The target is a helix-turn-helix protein of the ArsR type from Pseudomonadota bacteria, a member of a family of transcriptional regulators. Its site is a largely helical surface where nonpolar side chains lie among charged and polar ones.

Target sequence: MLESDVQPLSAGQVEDVAEVFRLLGEPNRLRIVLACLDGAHEVGEIVERLGLSQSLTSHHLRLLRTARILRAERRGRHVAYALDDDHVRDVVANMVAHLTEAHDHHGHSHPPHDGDLDQSEGAER

The binder is a nanobody, which starts as: QVQLQESGGGLVQAGGSLRLSCAASGSIDISIMRGWYRQAPGKQRELLASITSKDYTNYADSVKDRFTISRDNAKNTVYLQINSLKPEDTAVYYCNSIYLNQEGDLEVYWGQGTQVTVSS

The two are predicted to dock like this:
């Protein structure tokens, strides 16, 4: 919280922000959000891609839609889900992009040629 | 499984432009995101730009007026156009492809990198 020209959040607004993070902190809901980074998807596509039950997936989608993390788009007789908020999209995409930097340091492969890849042991962070 | 090949780097004068390419081969054609990064000697690798299969793009503030990411699905290739180059853009440029597998885990594939050197 910045002090000077920043308007403080009310207690209800802080609770709303906390709820968004709580929803994104559940791995299956996060996987659904990740699957929607590239655009709108119907429930069946999400179920097939993630291997979740349809009822569990629909439950998560309803929670994400109610929180305005996703929006429903009608496609004729079908409903597709897409990220509703560019700021949430940016946060998730940036987190994923930056986390891939860390995984490059450790999860590459068995190191027959170099248990010491390059500068990954110390210099990059 | 997936192999990425960067190309298009080289030596260029300040103010010049380059177009970097990142061709993917193998079975991954439904990545959730592809990106371009760079790393200068002694510096941390930094994200420059990312693109999804539906052309949603994101840029680092430091480059968003000069760099443009794009893709060609027919060639399974992602590009980074880098304009108005400055000596501080000198770095190794890397691409990646981020894939959400059937277990819901992220898999990341990196290219080997291509050197960009900007001379005064």
């Amino acid at each position: 919280m910045l002090e000077s020209d920043v308007q403080p959040l009310s207690a209800g607004q802080v609770e709303d922000v906390a709820e968004v993070f709580r929803l994104l902190g559940e791995p299956n809901r996060l996987r659904i959000v990740l699957a929607c980074l590239d655009g709108a998807h119907e429930v069946g596509e999400i179920v097939e891609r993630l291997g979740l039950s349809q009822s569990l997936t629909s439950h998560h989608l309803r929670l994400l839609r109610t929180a305005r993390i996703l929006r429903a788009e009608r496609r004729g007789r079908h409903v597709a889900y897409a990220l509703d908020d560019d700021h949430v999209r940016d946060v998730v995409a940036n987190m994923v992009a930056h986390l891939t930097e860390a995984h490059d340091h450790h999860g590459h492969s068995h190191p027959p040629h170099d248990g010491d890849l390059d500068q990954s042991e110390g210099a990059e962070r | 499984q997936v192999q990425l090949q960067e190309s298009g780097g080289g030596l260029v004068q300040a103010g010049g432009s380059l177009r970097l390419s990142c061709a993917a081969s193998g079975s991954i054609d439904i990545s959730i995101m592809r990106g371009w990064y760079r790393q200068a000697p002694g510096k941390q690798r930094e994200l420059l730009a990312s693109i999804t299969s539906k052309d949603y793009t994101n840029y680092a503030d430091s480059v968003k007026d000069r760099f443009t990411i794009s893709r060609d699905n027919a060639k399974n290739t992602v590009y980074l156009q880098i304009n108005s180059l400055k000596p501080e853009d000198t770095a190794v440029y890397y691409c990646n492809s981020i894939y959400l597998n059937q277990e819901g885990d992220l898999e990341v594939y990196w290219g080997q990198g291509t050197q960009v050197t900007v001379s005064s």

Both chains are numbered sequentially, so nanobody positions follow no antibody numbering scheme. Every structure and every effect on binding here is computed rather than measured, and reflects how a structure prediction model judges the interface. The starting nanobody, which the model cannot place reliably on the target, is the first running best.

The first design puts tyrosine in place of Lys54, in the binder's CDR2, and ranks lower than the start. A flexible, positive side chain gives way to an aromatic ring, but neither version has a dependable pose, so contacts cannot explain the drop. Lys54 stays.

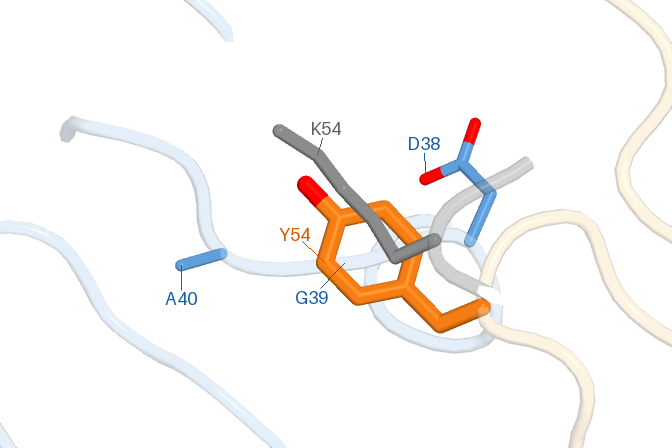
Tyrosine (orange, the new side chain) in place of Lys54 (gray, the old), with target residues Asp38, Gly39 and Ala40 in blue. Only one of the repeated predictions is pictured each time, with dashes for its possible hydrogen bonds; the description keeps to bonds found in a majority of the models.

Tyrosine in place of Thr52, also in CDR2, is predicted to impair binding. The binder's placement remains uncertain. The ring may be too large for this position, though no reliable contacts confirm that, and the mutation is dropped.

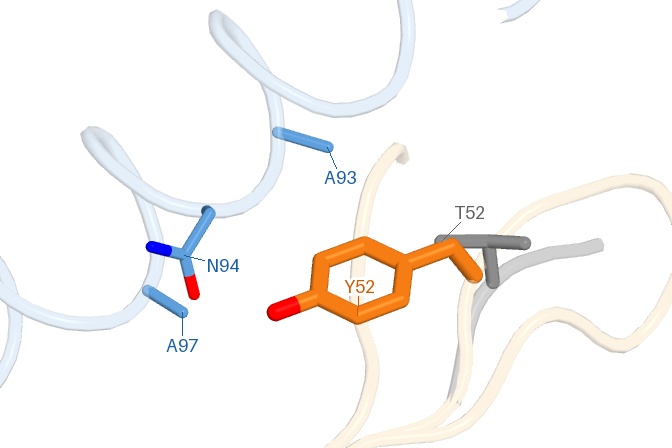
Tyrosine in place of Thr52, with the old binder laid onto the new pose, and target Ala93, Asn94 and Ala97.

With valine in place of Thr52, predicted affinity increases. The binder now takes a credible pose, with Val52 resting against target Leu37. Valine is about the size of threonine but carries a methyl group instead of the hydroxyl. Together with the tyrosine result, this suggests that the position suits a small nonpolar side chain. The design becomes the running best.

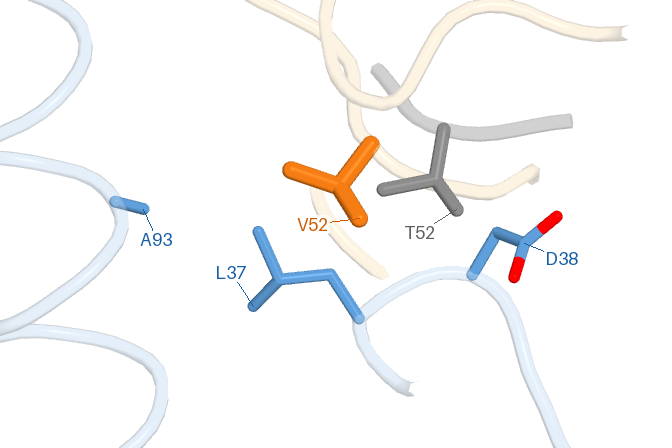
Valine in place of Thr52, with target Leu37, Asp38 and Ala93.

Valine in place of Ile32, in CDR1, leaves predicted binding about the same. Isoleucine sits against target Leu37, whereas the shorter valine only grazes target Leu34, Leu37 and Val96. The binder also shifts, bringing its Ile30 against target Arg49, which may offset the looser contact. The running best is unchanged.

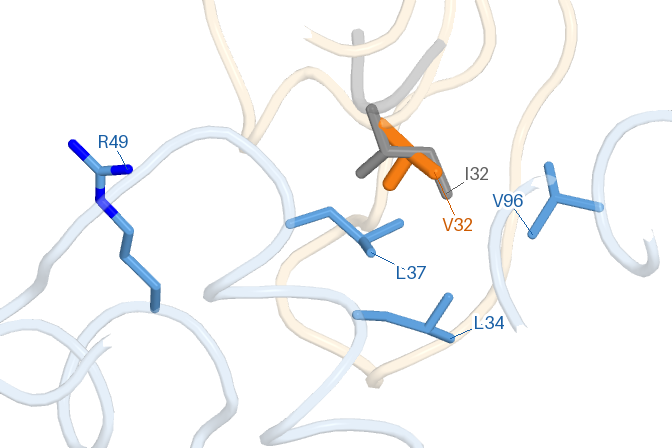
Valine in place of Ile32, with target Leu34, Leu37, Arg49 and Val96.

A design with proline in place of Leu106, in CDR3, is predicted to bind more weakly. The leucine lies against target Val96 and Leu99, and with proline the pose becomes uncertain. Proline has less nonpolar reach and restricts the backbone, and either could be responsible. Leu106 is retained.

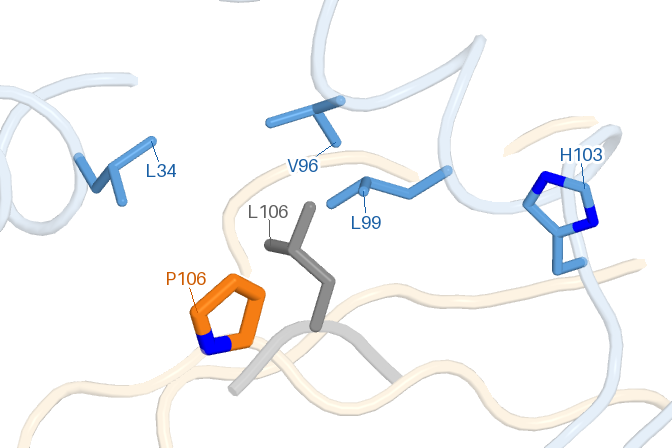
Proline in place of Leu106, with target Leu34, Val96 and Leu99.

The next design combines valine in place of Ile32, histidine in place of Tyr56 and tryptophan in place of Asn96, and it is predicted to bind far more tightly. In CDR2, Tyr56 lies against target Arg89 and Asp90 and hydrogen-bonds to the latter. His56 still leans on Arg89, but its hydrogen bonds go to target Asp86 and Arg89, a pairing that suits a ring able both to donate and to accept. In CDR3, Asn96 scarcely reaches target Thr100, while the broad ring of Trp96 packs against it.

Val32 again makes only light contact. Elsewhere, binder Tyr37 gains packing and a hydrogen bond at target Thr100, binder Ile30 meets target Arg49, and binder Met33 leaves target Val96. Since Val32 alone makes little difference, the gain probably involves His56, Trp96 or both. All three mutations pass into the new running best.

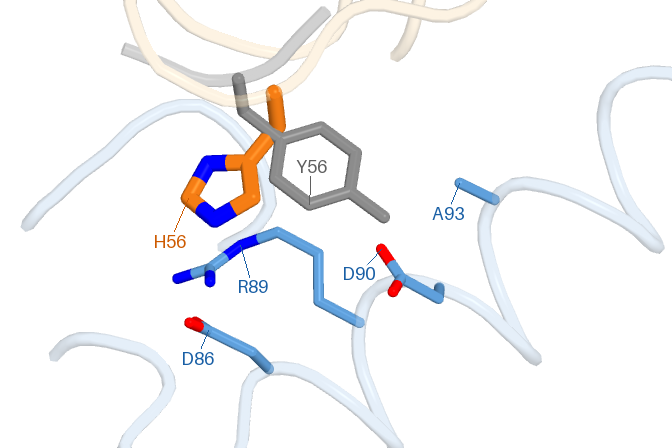
Histidine in place of Tyr56, with target Asp86, Arg89 and Asp90.

Leucine in place of Met33, in CDR1, ranks far lower. Methionine covers target Ala93 and Ala97, while leucine reaches only Ala97. Binder Tyr37 also loses its packing and hydrogen bonds with target Thr100, although binder His56 gains packing against target Asp86. A slender, unbranched chain may fit over the alanines better than a forked one. Met33 stays.

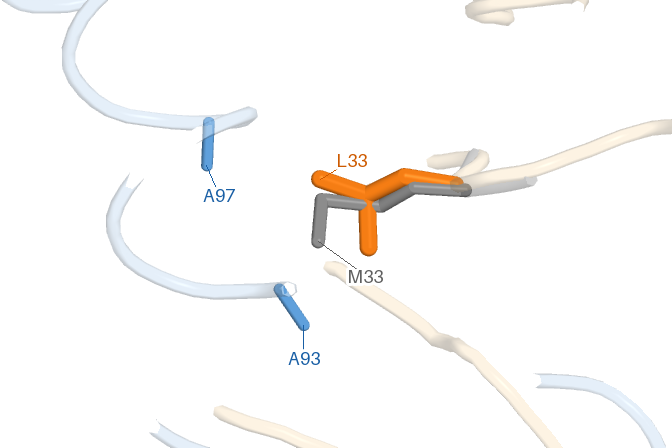
Leucine in place of Met33, with target Ala93 and Ala97.

With methionine in place of Ile30, tryptophan in place of Val52 and valine in place of Leu100, predicted affinity decreases sharply. In the running best, Ile30 contacts target Ala35 and Arg49, Val52 contacts target Leu37, and Leu100 in CDR3 contacts target Arg31, Leu34 and Leu50. The variant cannot be placed reliably and is set aside. Crowding at binder position 52 would agree with the earlier tyrosine result, but the three effects cannot be separated.

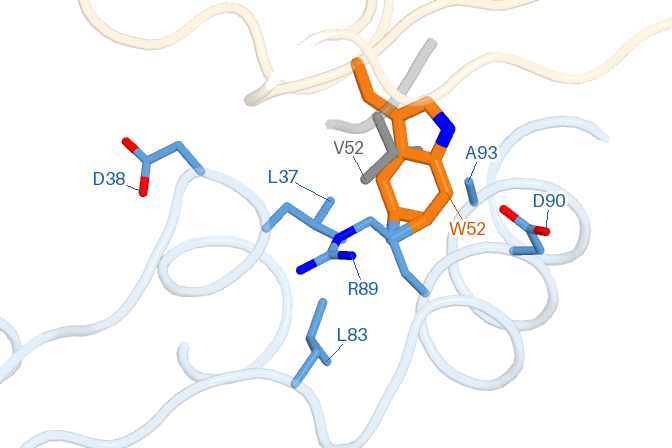
Tryptophan in place of Val52, with target residues including Leu37, Asp38, Arg89 and Ala93.

Leucine in place of Ser31, in CDR1, is predicted to improve binding. The serine just brushes target Asp38, and the leucine has no consistent partner on the target, so the contacts do not account for the gain. Leu31 is carried forward in the running best.

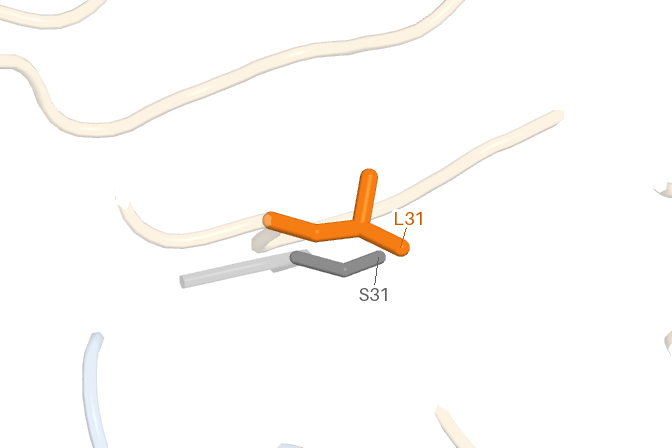
Leucine in place of Ser31, with no target residue near enough to be drawn.

A design carrying glutamine in place of Ile30, leucine in place of Met33 and aspartate in place of Glu103 is predicted to bind much more weakly. Gln30 exchanges packing against target Ala35 and Arg49 for a hydrogen bond to Arg49. Leu33 keeps the contacts that methionine now makes with target Ala93, Val96 and Ala97, and Asp103, like the glutamate, hardly meets target Arg31.

The pose moves, however. Binder Leu100 loses target Arg31, and binder Leu106 and Val108 lose target Leu99, while binder Trp96 and Leu106 pick up target Ala97 and Val96, respectively. Leu33 is a plausible contributor given its earlier result, though it is not isolated here. None of these mutations is kept.

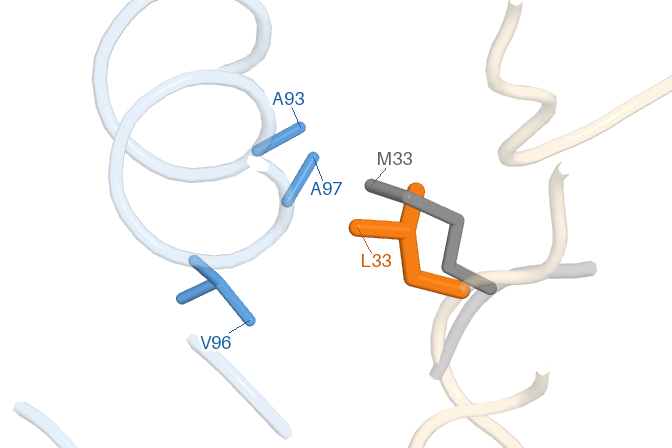
Leucine in place of Met33, with target Ala93, Val96 and Ala97.

Tryptophan in place of Leu106 is predicted to impair binding severely. In the running best, the leucine nestles against target Leu34 and Leu99, whereas the variant has no trustworthy pose. Both tryptophan and proline rank below leucine here, which suggests that size and shape matter as well as nonpolar character. Leu106 remains.

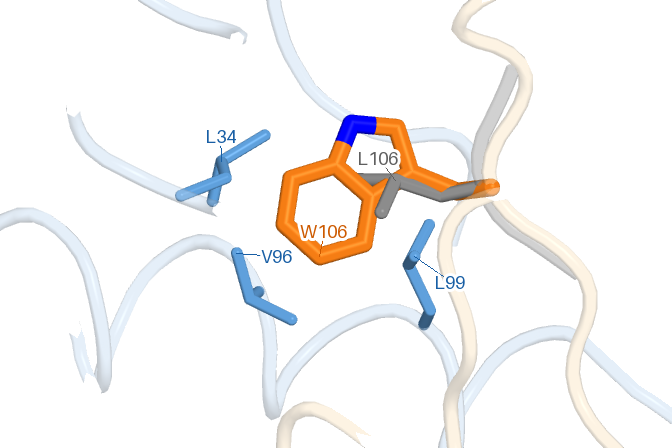
Tryptophan in place of Leu106, with the variant laid onto the earlier design's pose, and target Leu34, Val96 and Leu99.

Glycine in place of Ser53, in CDR2, ranks about level with the running best. Serine rests against target Asp38, and glycine instead hydrogen-bonds to it through the backbone. Binder Leu31 also settles against Asp38, and binder Val32 against target Leu34 and Leu37. These added contacts bring no clear predicted gain, so Ser53 stays.

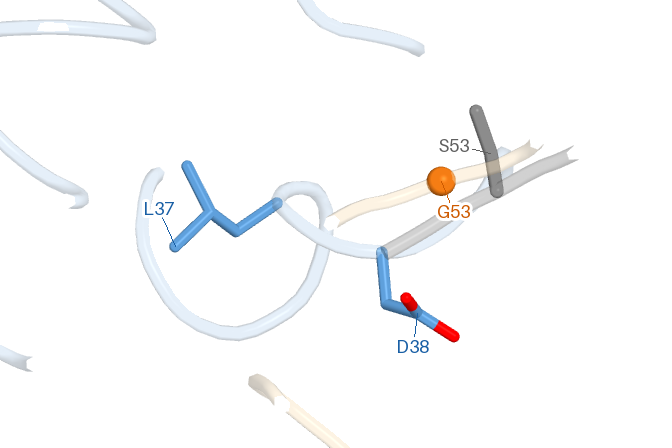
Glycine in place of Ser53, with target Leu37 and Asp38.

Leucine in place of Met33, now as a single mutation in the design carrying Leu31, greatly decreases predicted affinity. Methionine spans target Ala93, Val96 and Ala97, but leucine holds only Ala97. Binder Tyr37 and Trp96 both lose their grip on target Thr100. Binder Val108 gains contact with that threonine and binder Arg45 forms a salt bridge with target Asp104, apparently without making up the loss. Met33 is kept, and it may help to seat its neighbors as well as supplying its own contacts.

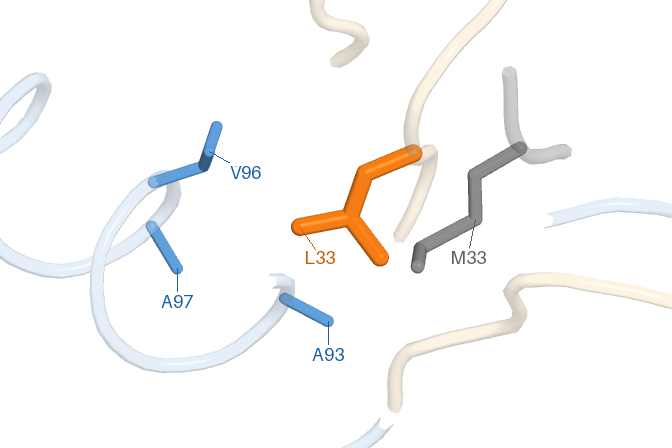
Leucine in place of Met33, shown with target Ala93, Val96 and Ala97.

Methionine in place of Ile30, tyrosine in place of Val32 and glutamate in place of His56 together rank far lower. The model no longer settles on a pose, so Ile30's packing, Val32's light contacts and His56's hydrogen bonds have no reliable counterparts. Glutamate might be repelled by target Asp86 and tyrosine might crowd the interface, but no single mutation can be blamed. The running best stands.

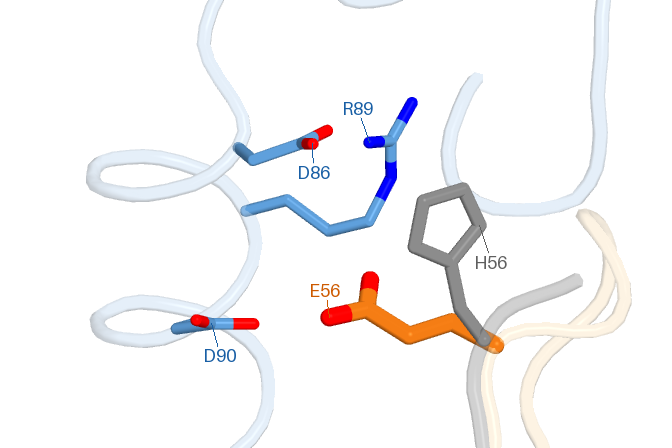
Glutamate in place of His56, with the variant laid onto the earlier design's pose, and target Asp86, Arg89 and Asp90.

With glutamate in place of Lys54, tyrosine in place of His56 and asparagine in place of Trp96, the nanobody is predicted to bind more weakly. Binder position 54 has no lasting target contact in either form. Tyr56 returns to hydrogen bonding with target Asp90 instead of Asp86 and Arg89, and Asn96 only skims target Thr100. Binder Tyr37 loses its packing on that threonine, binder Leu106 leaves target Leu34, and binder Val108 trades target Leu99 for Thr100. This supports a role for His56 and Trp96 as a pair, although an effect of the charge reversal cannot be excluded. The design is dropped.

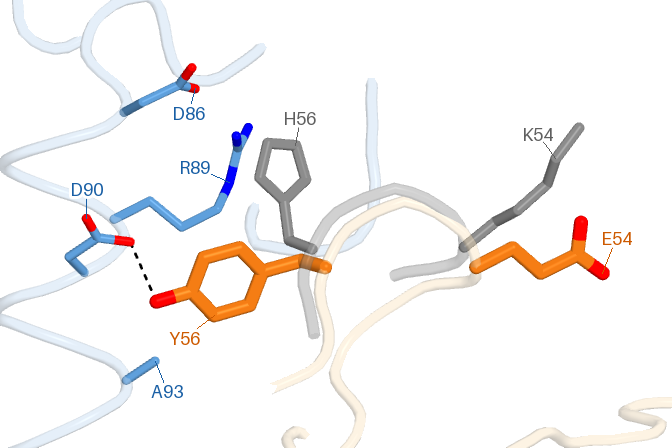
Tyrosine in place of His56 and glutamate in place of Lys54, with target Asp86, Arg89 and Asp90.

Predicted affinity decreases with leucine in place of Ile30. Both isomers contact target Ala35 and Arg49, but in the variant binder Ser53 no longer packs against target Asp38. Moving the side chain's branch point may alter how the loops sit, though the contacts offer only a partial explanation. Ile30 is retained.

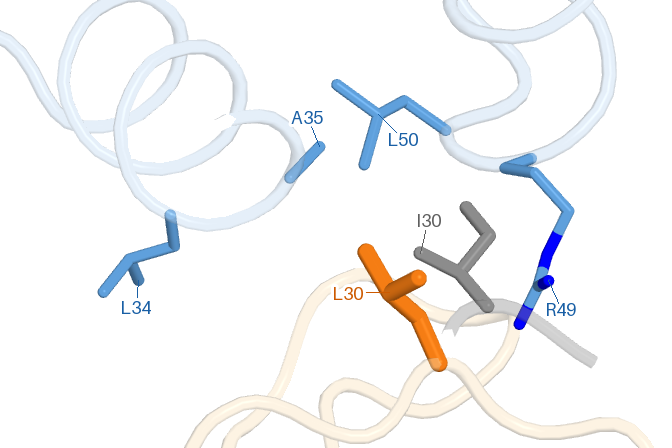
Leucine in place of Ile30, with target Leu34, Ala35, Arg49 and Leu50.

Serine in place of Glu103, in CDR3, makes essentially no difference to predicted binding. Either side chain has only a glancing contact with target Arg31, so the glutamate's negative charge seems to contribute little despite the nearby arginine. The mutation is not adopted.

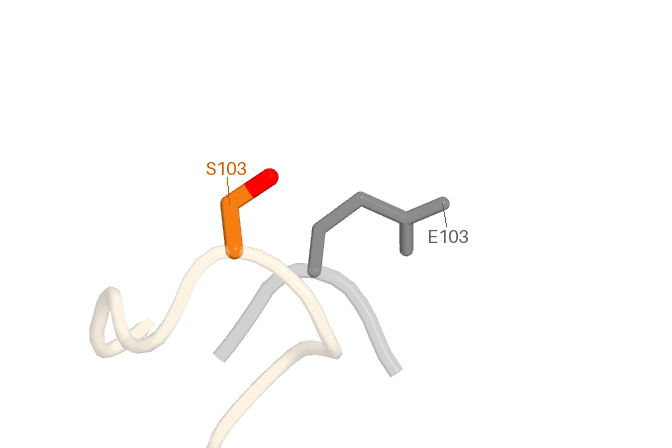
Serine in place of Glu103, with no target residue near enough to be drawn.

The best design overall has leucine in place of Ser31, valine in place of Ile32, valine in place of Thr52, histidine in place of Tyr56 and tryptophan in place of Asn96. It ranks far higher than the start, and its interface is predicted with confidence.

Final sequence: QVQLQESGGGLVQAGGSLRLSCAASGSIDILVMRGWYRQAPGKQRELLASIVSKDHTNYADSVKDRFTISRDNAKNTVYLQINSLKPEDTAVYYCWSIYLNQEGDLEVYWGQGTQVTVSS

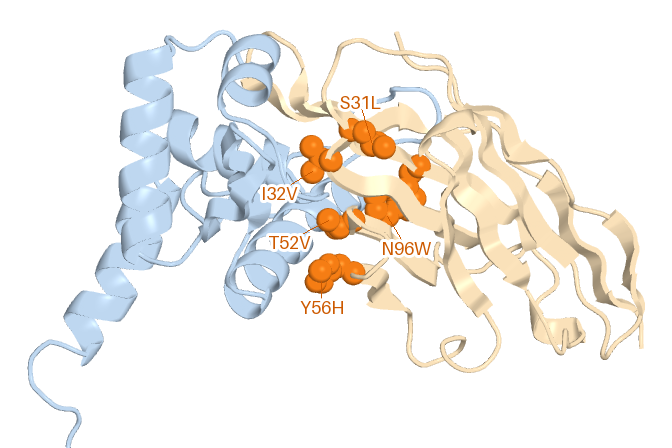
The whole final complex, with the target in pale blue, the binder in pale orange and the side chains that differ from the start as orange spheres.

The predictions favor a binder that covers this target's helices with closely fitted nonpolar side chains. They prefer isoleucine at binder position 30 against target Ala35 and Arg49, methionine at 33 across target Ala93, Val96 and Ala97, and a compact valine at 52 against target Leu37. In CDR3, Ile98, Leu106 and Val108 gather around target Leu99, while Leu100 meets target Arg31 and Leu50. The binder's aromatic Tyr37, Trp96 and Trp110 surround target Thr100, with Tyr37 also hydrogen-bonding to it. Further hydrogen bonds run from binder His56 to target Asp86 and Arg89, and from the backbone of binder Gly104 to target Arg31. His56 and Trp96 are supported only in combination, and Leu31 is favored for reasons the contacts do not reveal.

The predictions tolerate glycine at binder position 53 and serine at 103. They disfavor leucine at 30 and especially at 33, tyrosine at 52 or 54, and proline or tryptophan at 106. On this surface, even an exchange between similar nonpolar side chains can cost predicted affinity, so shape deserves as much attention as hydrophobicity.